The target was a bacterial cytochrome c.

Target sequence: MKITTSFSIATLATLLITHFLFAQATDIKEIMTKANKAGGLFPQIQKGLKAPAPNWANLKNDSDELVSLATMLGKSKPPKGDAASWATMSKGYLDEATALKTAIAAMNKAGADAAIGKLATSCTGCHKAHKN

Starting minibinder sequence: QVISWKELLEIYREFLREEGTLFAAYWRTDDLLEEIREELEEAGEEEKVKEIEEIEDRFLDFADKAFKKYPKQPEVDVEQYDEEAEKSQ

Predicted complex (target, then binder):
Amino acid sequence: MKITTSFSIATLATLLITHFLFAQATDIKEIMTKANKAGGLFPQIQKGLKAPAPNWANLKNDSDELVSLATMLGKSKPPKGDAASWATMSKGYLDEATALKTAIAAMNKAGADAAIGKLATSCTGCHKAHKN
Amino acid sequence: QVISWKELLEIYREFLREEGTLFAAYWRTDDLLEEIREELEEAGEEEKVKEIEEIEDRFLDFADKAFKKYPKQPEVDVEQYDEEAEKSQ
């Protein structure tokens, strides 16, 4: 039974590498869906801040989750681009998500609106450098 | 040809009208382009993938200019905004 051991080890290593790469790409797409696409956290926060009487507790919960997603994004590997660029841009995204959370916790609408604007304008540069 | 620039801008205009914000219109349009590219990749249409990638790059530049011009994400008059966006390209 000496032959099967060699083949099984190589096949298992290949499968593990393939699953890791697929999981990384799926994680980034899932993060973007939850954060930014229709029905996501960012559009919900943007809408909630426009309300005449914002639900600050709901906004706080949503902004906490957005910061969590931004943190996970920084730990992911992008499909292209260098690691230093990714680290810089993902840190910037996390910093602005954190500024949004801080402003919401203080019920500071003007500060939250400013962070919303910076978050919205950050997408294209990162996508140009790091998205397939 | 997969999609022309003019056709893409017409779709973006429709999304902007439906969504009311630059952010949502960008993401819906980008999502559509990604779906088209992935479908072409799965079909092995390498030349058409290159065509869609060029459109994706052009759209990113267009959207970047739009975001820089309107950083506060106001509700947008679709007709005015579309006219200004086309001047950028």

All structures here were computed, and every statement about binding rests on those models rather than on measurement.

The first step was K72V, at a binder loop lysine that had no steady contact with the target. With this mutation, predicted binding weakened, and the starting design remained the incumbent. The variant could not be placed reliably on the target. No lost contact explained this, although a β-branched valine may have changed the shape of the loop.

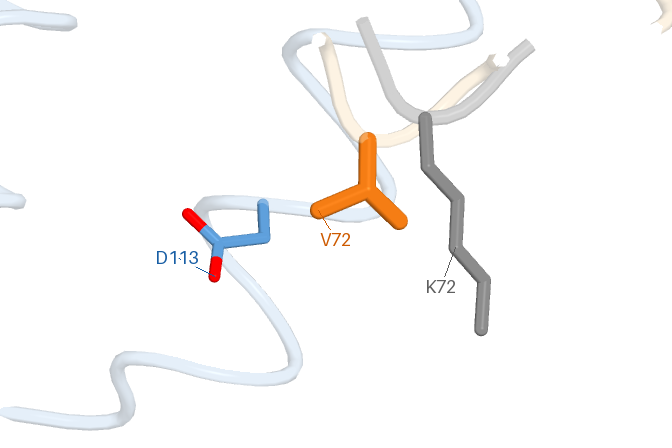
K72V is shown near target Asp113, with the old side chain in gray, the new one in orange and the target in blue. Only one of the repeated predictions is pictured each time, with dashes for its possible hydrogen bonds; only those that persist from model to model count as bonds in the text.

Step 2 combined F23L/R37Y/D61G. In the binder's second helix, Phe23 lay against target Asn36, Phe42, Pro43 and Ala120, and Arg37 hydrogen-bonded to the backbone of target Asn132. In its third helix, Asp61 formed a salt bridge with target Lys128. Predicted affinity went down, and the set was dropped. No dependable complex emerged. A smaller side chain at 23, the loss of either polar link, or a helix loosened by glycine could each have contributed.

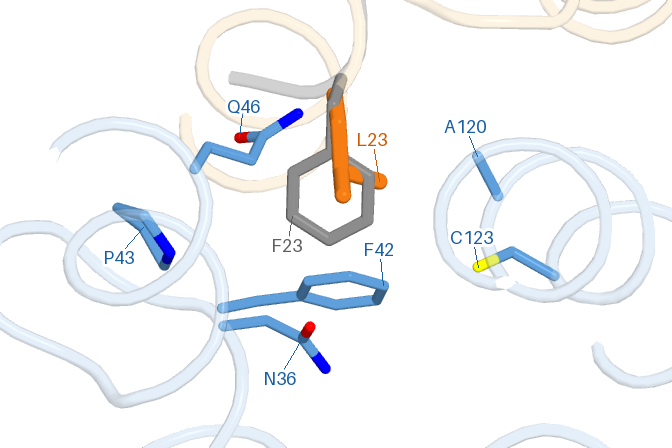
F23L is shown with target Asn36, Phe42, Pro43, Gln46, Ala120 and Cys123.

Step 3 tested D64N. Binder Asp64, in the third helix, rested against target Thr124 and hydrogen-bonded to it. The mutation was predicted to destabilize binding and was not kept. The binding mode became uncertain. Asparagine has nearly the shape of aspartate but no charge, so it may have weakened the polar interaction while offering no extra surface in exchange.

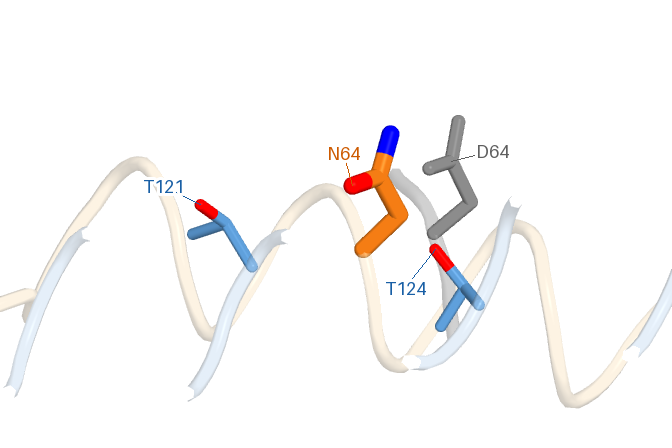
D64N is shown with target Thr121 and Thr124.

Step 4 introduced L32Y in the binder's second helix, where the leucine had no lasting contact with the target. It made predicted binding little different, and the incumbent stayed. The tyrosine did not engage the target either, which suggested that this position lay outside the binding face and had room for a ring.

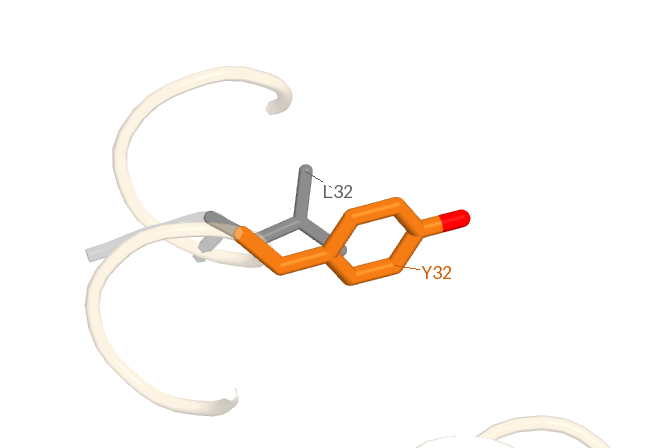
L32Y is shown with no target residue close enough to draw.

Step 5 was F23E/D31M/D61L. Besides replacing binder Phe23 on its patch around target Phe42, it changed binder Asp31, which lay against target Lys37 and paired with its charge, and binder Asp61, the partner of target Lys128. Here the mutations lowered predicted binding sharply and were discarded. The model gave no trustworthy arrangement of the chains. The set put a charge on a largely nonpolar patch and took acidic partners away from lysines, but these likely costs could not be separated.

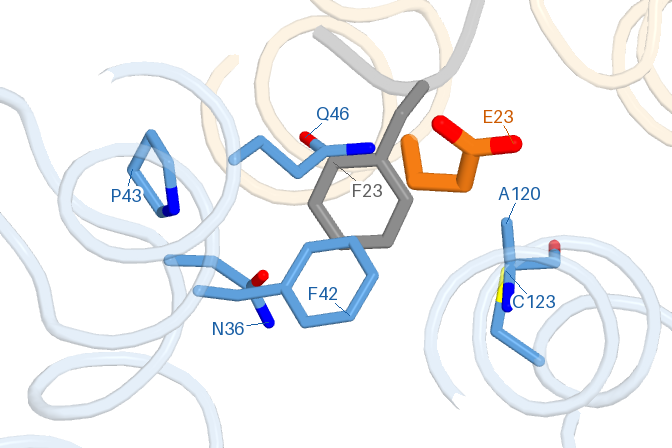
F23E is shown with target Asn36, Phe42, Pro43, Gln46, Ala120 and Cys123.

Step 6 brought D30I/E53R/P74S. Binder Asp30, in the second helix, formed a salt bridge with target Lys131, while binder Glu53 in the third helix and Pro74 in a loop had no steady target partners. With these mutations, predicted binding improved, and the variant became the incumbent. Ile30 lay against target Lys131, Arg53 hydrogen-bonded to target Asn132, and Ser74 grazed target Lys50.

Neighboring contacts also shifted. Binder Glu56 gained a salt bridge to target Lys131, although binder Arg37 now sat near that like charge. Binder Tyr26 replaced Trp27 against target Cys123, and binder Leu60 lost touch with target Thr124. Isoleucine may have suited the hydrocarbon stem of the lysine while Glu56 met its charge, but no single mutation could be credited.

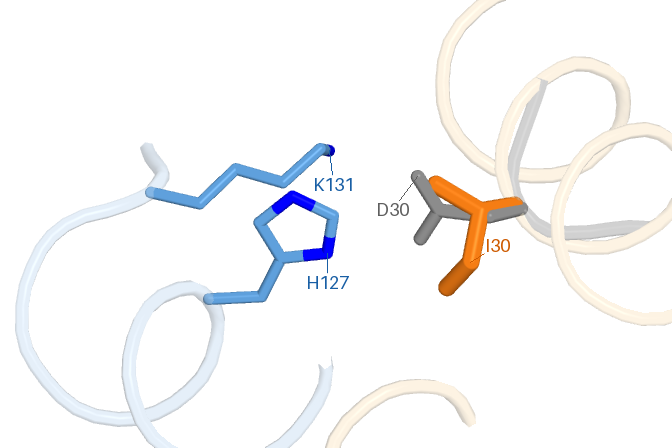
D30I is shown with target His127 and Lys131.

Step 7 examined F67Q. Binder Phe67, in the third helix, covered target Ala120, Thr121 and Thr124. Computed affinity fell, so the phenylalanine was retained. Glutamine only brushed the same residues. Alanine and threonine both present methyl groups, which a broad nonpolar ring probably buried better than a slender polar side chain could.

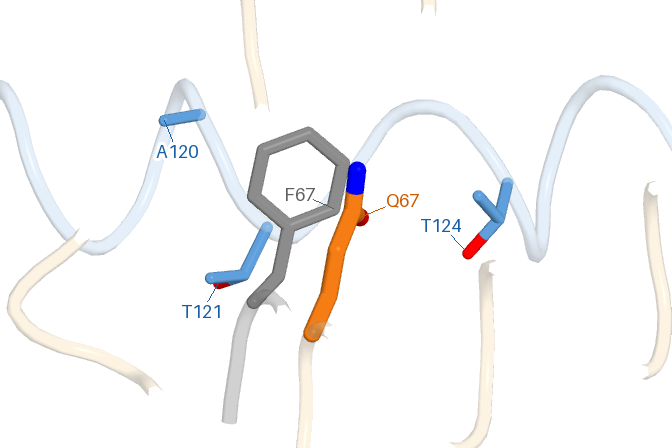
F67Q is shown with target Ala120, Thr121 and Thr124.

Step 8 paired A63M/A66L in the binder's third helix. Ala63 just reached target Thr124, and Ala66 had no regular target contact. The pair was predicted to stabilize binding and was carried into a new incumbent. Met63 still only skimmed target Thr124, Leu66 gained no partner, and binder Phe23 lost its contact with target Pro43. The contacts therefore did not account for the gain. The larger nonpolar side chains may have improved packing within the binder.

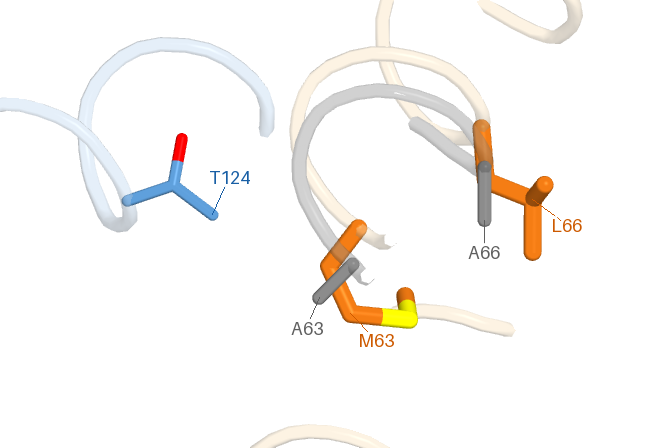
A63M/A66L is shown with target Thr124.

Step 9 tried Y81Q in the binder's fourth helix, where the tyrosine made no consistent contact with the target. The mutation made predicted binding much weaker and was rejected. The variant had no well-defined position on the target. Since no direct contact was at stake, one possible explanation was that the ring supported the binder's own fold.

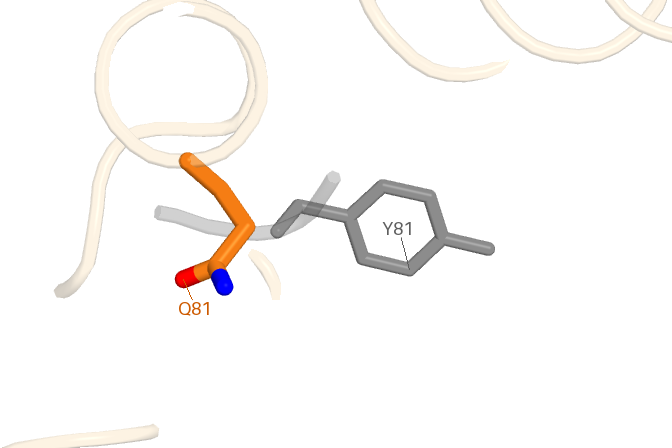
Y81Q is shown on the variant laid onto the earlier design's pose, with no target residue close enough to draw.

Step 10 was F23W/P71L. Binder Phe23 now sat against target Asn36, Phe42, Ala120 and Cys123, and binder Pro71, in a loop, lightly touched target Asp113 and Gly117. Here the pair lowered modelled binding steeply, leaving the incumbent in place. No reliable complex was found. Tryptophan may have been too bulky for the site, or the loop may have needed the rigidity of proline.

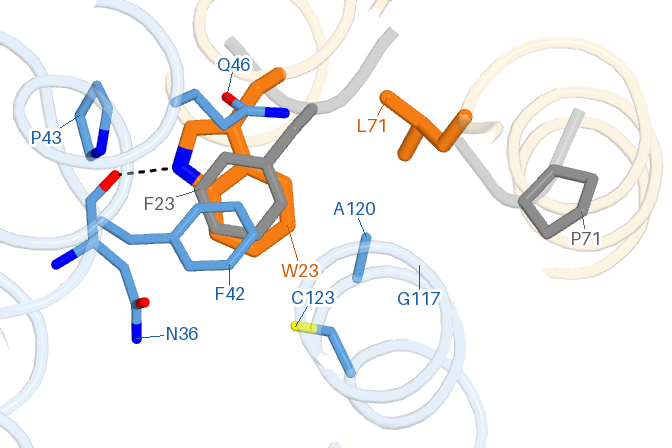
F23W/P71L is shown with target residues including Asn36, Phe42, Gly117, Ala120 and Cys123.

Step 11 tested D31F alone, replacing the binder aspartate that leaned on target Lys37 and formed a salt bridge with it. With D31F, predicted binding weakened greatly, and the aspartate was kept. The variant did not settle into a convincing pose. Phenylalanine could not supply the countercharge and may also have crowded the site. This agreed with step 5, where a nonpolar methionine at 31 had been part of another large loss.

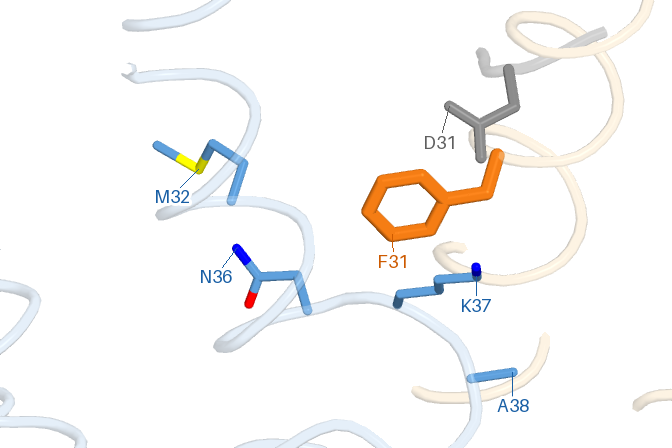
D31F is shown with target Met32, Asn36, Lys37 and Ala38.

Step 12 combined Y26Q/I30T in the binder's second helix. Tyr26 lay across target Cys123, Thr124 and His127 and hydrogen-bonded to the histidine, while Ile30 by then touched target Lys131 only lightly. Predicted affinity dropped far below that of the incumbent, which was retained. The placement of the variant was unresolved. Losing the tyrosine's combination of flat surface and hydroxyl seemed the likelier cost, but the threonine was not tested separately.

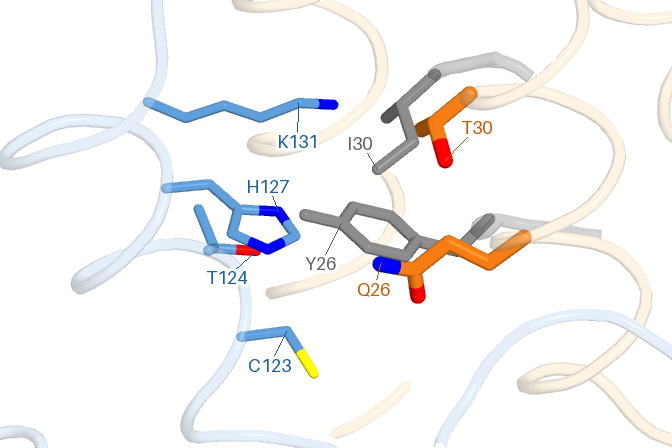
Y26Q/I30T is shown with target Cys123, Thr124, His127 and Lys131.

Step 13 returned to binder Asp64, still hydrogen-bonded to target Thr124, with D64Y. The mutation was predicted to stabilize binding, and this variant took over as the incumbent. Tyr64 gave up the link to Thr124 and rested on target Thr121 instead. Together with step 3, this showed that the model did not require an acid here. A large ring apparently repaid the lost interaction with new packing, which the small asparagine could not offer.

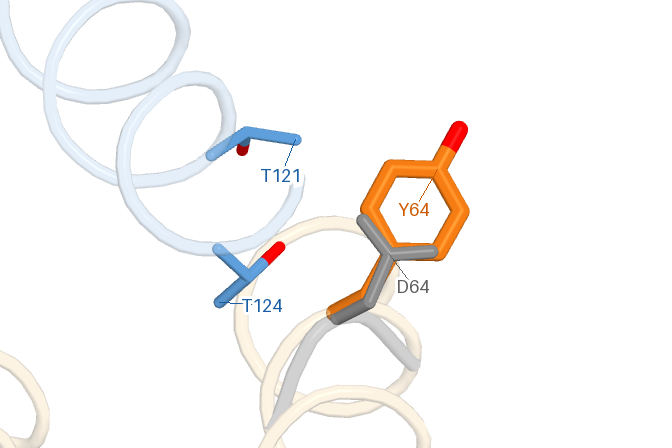
D64Y is shown with target Thr121 and Thr124.

Step 14 was F23Y/F67Y/P71S. Binder Phe23 contacted target Asn36, Phe42 and Ala120, binder Phe67 covered target Ala120, Thr121 and Thr124, and binder Pro71 grazed target Asp113 and Gly117. The mutations made predicted binding far weaker and were not adopted. The chains had no credible modelled arrangement. Burying a new hydroxyl without a hydrogen-bond partner is costly and might have occurred at either ring, though the proline was also lost, as in step 10.

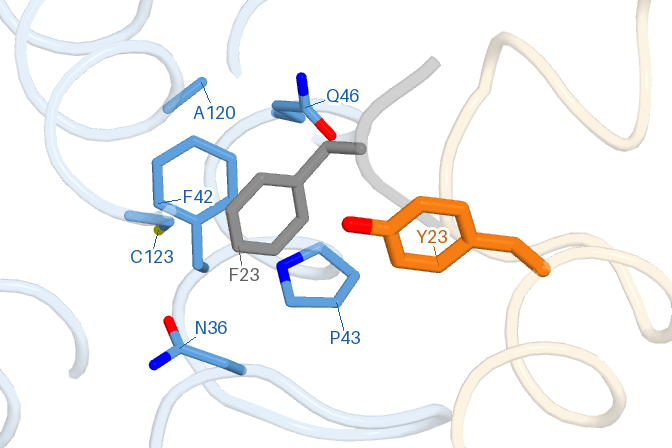
F23Y is shown on the variant laid onto the earlier design's pose, with target Asn36, Phe42, Pro43, Gln46, Ala120 and Cys123.

Step 15 introduced L60Y in the binder's third helix, where the leucine then nestled against target Thr124, His127 and Lys128. Here the mutation raised predicted binding and joined the incumbent. Tyr60 kept the same partners, and binder Asp57 came to rest against target Lys128. Binder Tyr26 lost contact with target Cys123, and the salt bridge from binder Glu56 to target Lys131 disappeared. The wider ring probably fitted the histidine and the lysine stem well enough to outweigh those losses.

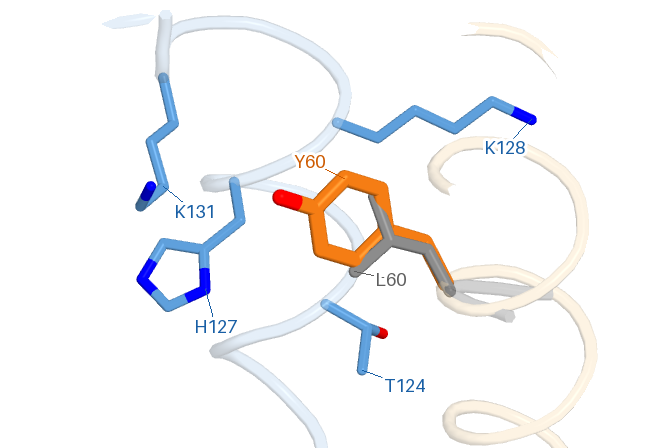
L60Y is shown with target Thr124, His127, Lys128 and Lys131.

Step 16 paired I30S/E34H in the binder's second helix. Ile30 brushed target His127 and Lys131, and Glu34 formed salt bridges with target Lys29 and Lys131. With this pair, predicted binding weakened markedly, and the incumbent stood. No secure pose was obtained. A mostly neutral histidine would be a poor substitute for an acid between lysines, although a smaller, polar residue at 30 may also have mattered, as it may have in step 12.

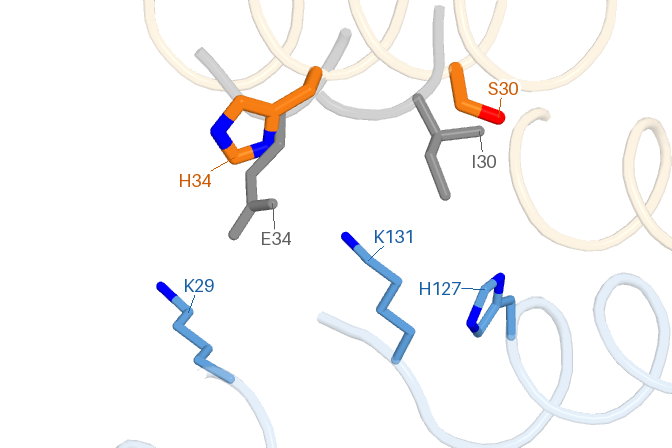
I30S/E34H is shown on the variant laid onto the earlier design's pose, with target Lys29, His127 and Lys131.

The best design was thus the one from step 15, carrying D30I/E53R/L60Y/A63M/D64Y/A66L/P74S. It had a confidently modelled interface and was predicted to bind far better than the starting design.

Final sequence: QVISWKELLEIYREFLREEGTLFAAYWRTIDLLEEIREELEEAGEEEKVKEIREIEDRFYDFMYKLFKKYPKQSEVDVEQYDEEAEKSQ

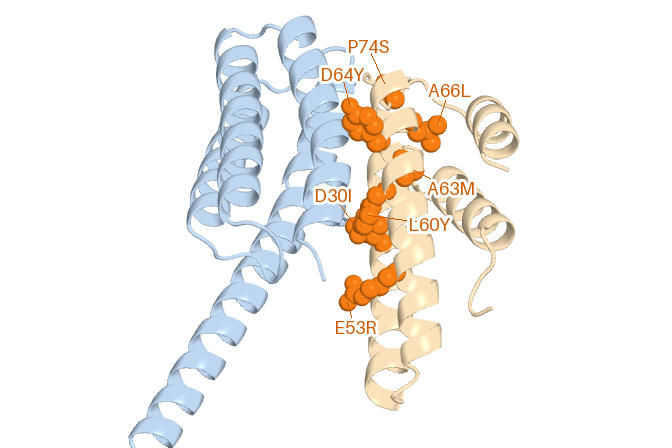
The final complex is shown with the target in pale blue, the binder in pale orange and the side chains that differ from the start as orange spheres.

Overall, the predictions favored aromatic side chains on the binder's second and third helices, laid against the target's helical surface. Binder Phe23 covered target Asn36, Phe42, Ala120 and Cys123, Trp27 lay on target Met32, Asn36, Lys37 and His127, and Tyr26 hydrogen-bonded to target His127. Binder Tyr60, Tyr64 and Phe67 covered the target stretch from Ala120 to Lys128. Single mutations supported the rings at 60, 64 and 67. The evidence for Phe23 and Tyr26 came from combined mutations, and Trp27 was never varied.

Around these rings, the models favored acids facing the target's lysines: binder Asp31 for Lys37, Glu34 for Lys29 and Lys131, Glu38 for Lys29, and Asp61 for Lys128. Only Asp31 was tested alone, and not every salt bridge was needed, since binder position 30 accepted isoleucine. The predictions argued against nonpolar residues at binder position 31, asparagine at 64, glutamine at 67 and, less directly, replacing Phe23, Tyr26, Glu34, Asp61 or Pro71. They also favored keeping binder Lys72 and Tyr81, which mattered in the models despite having no steady contact with the target.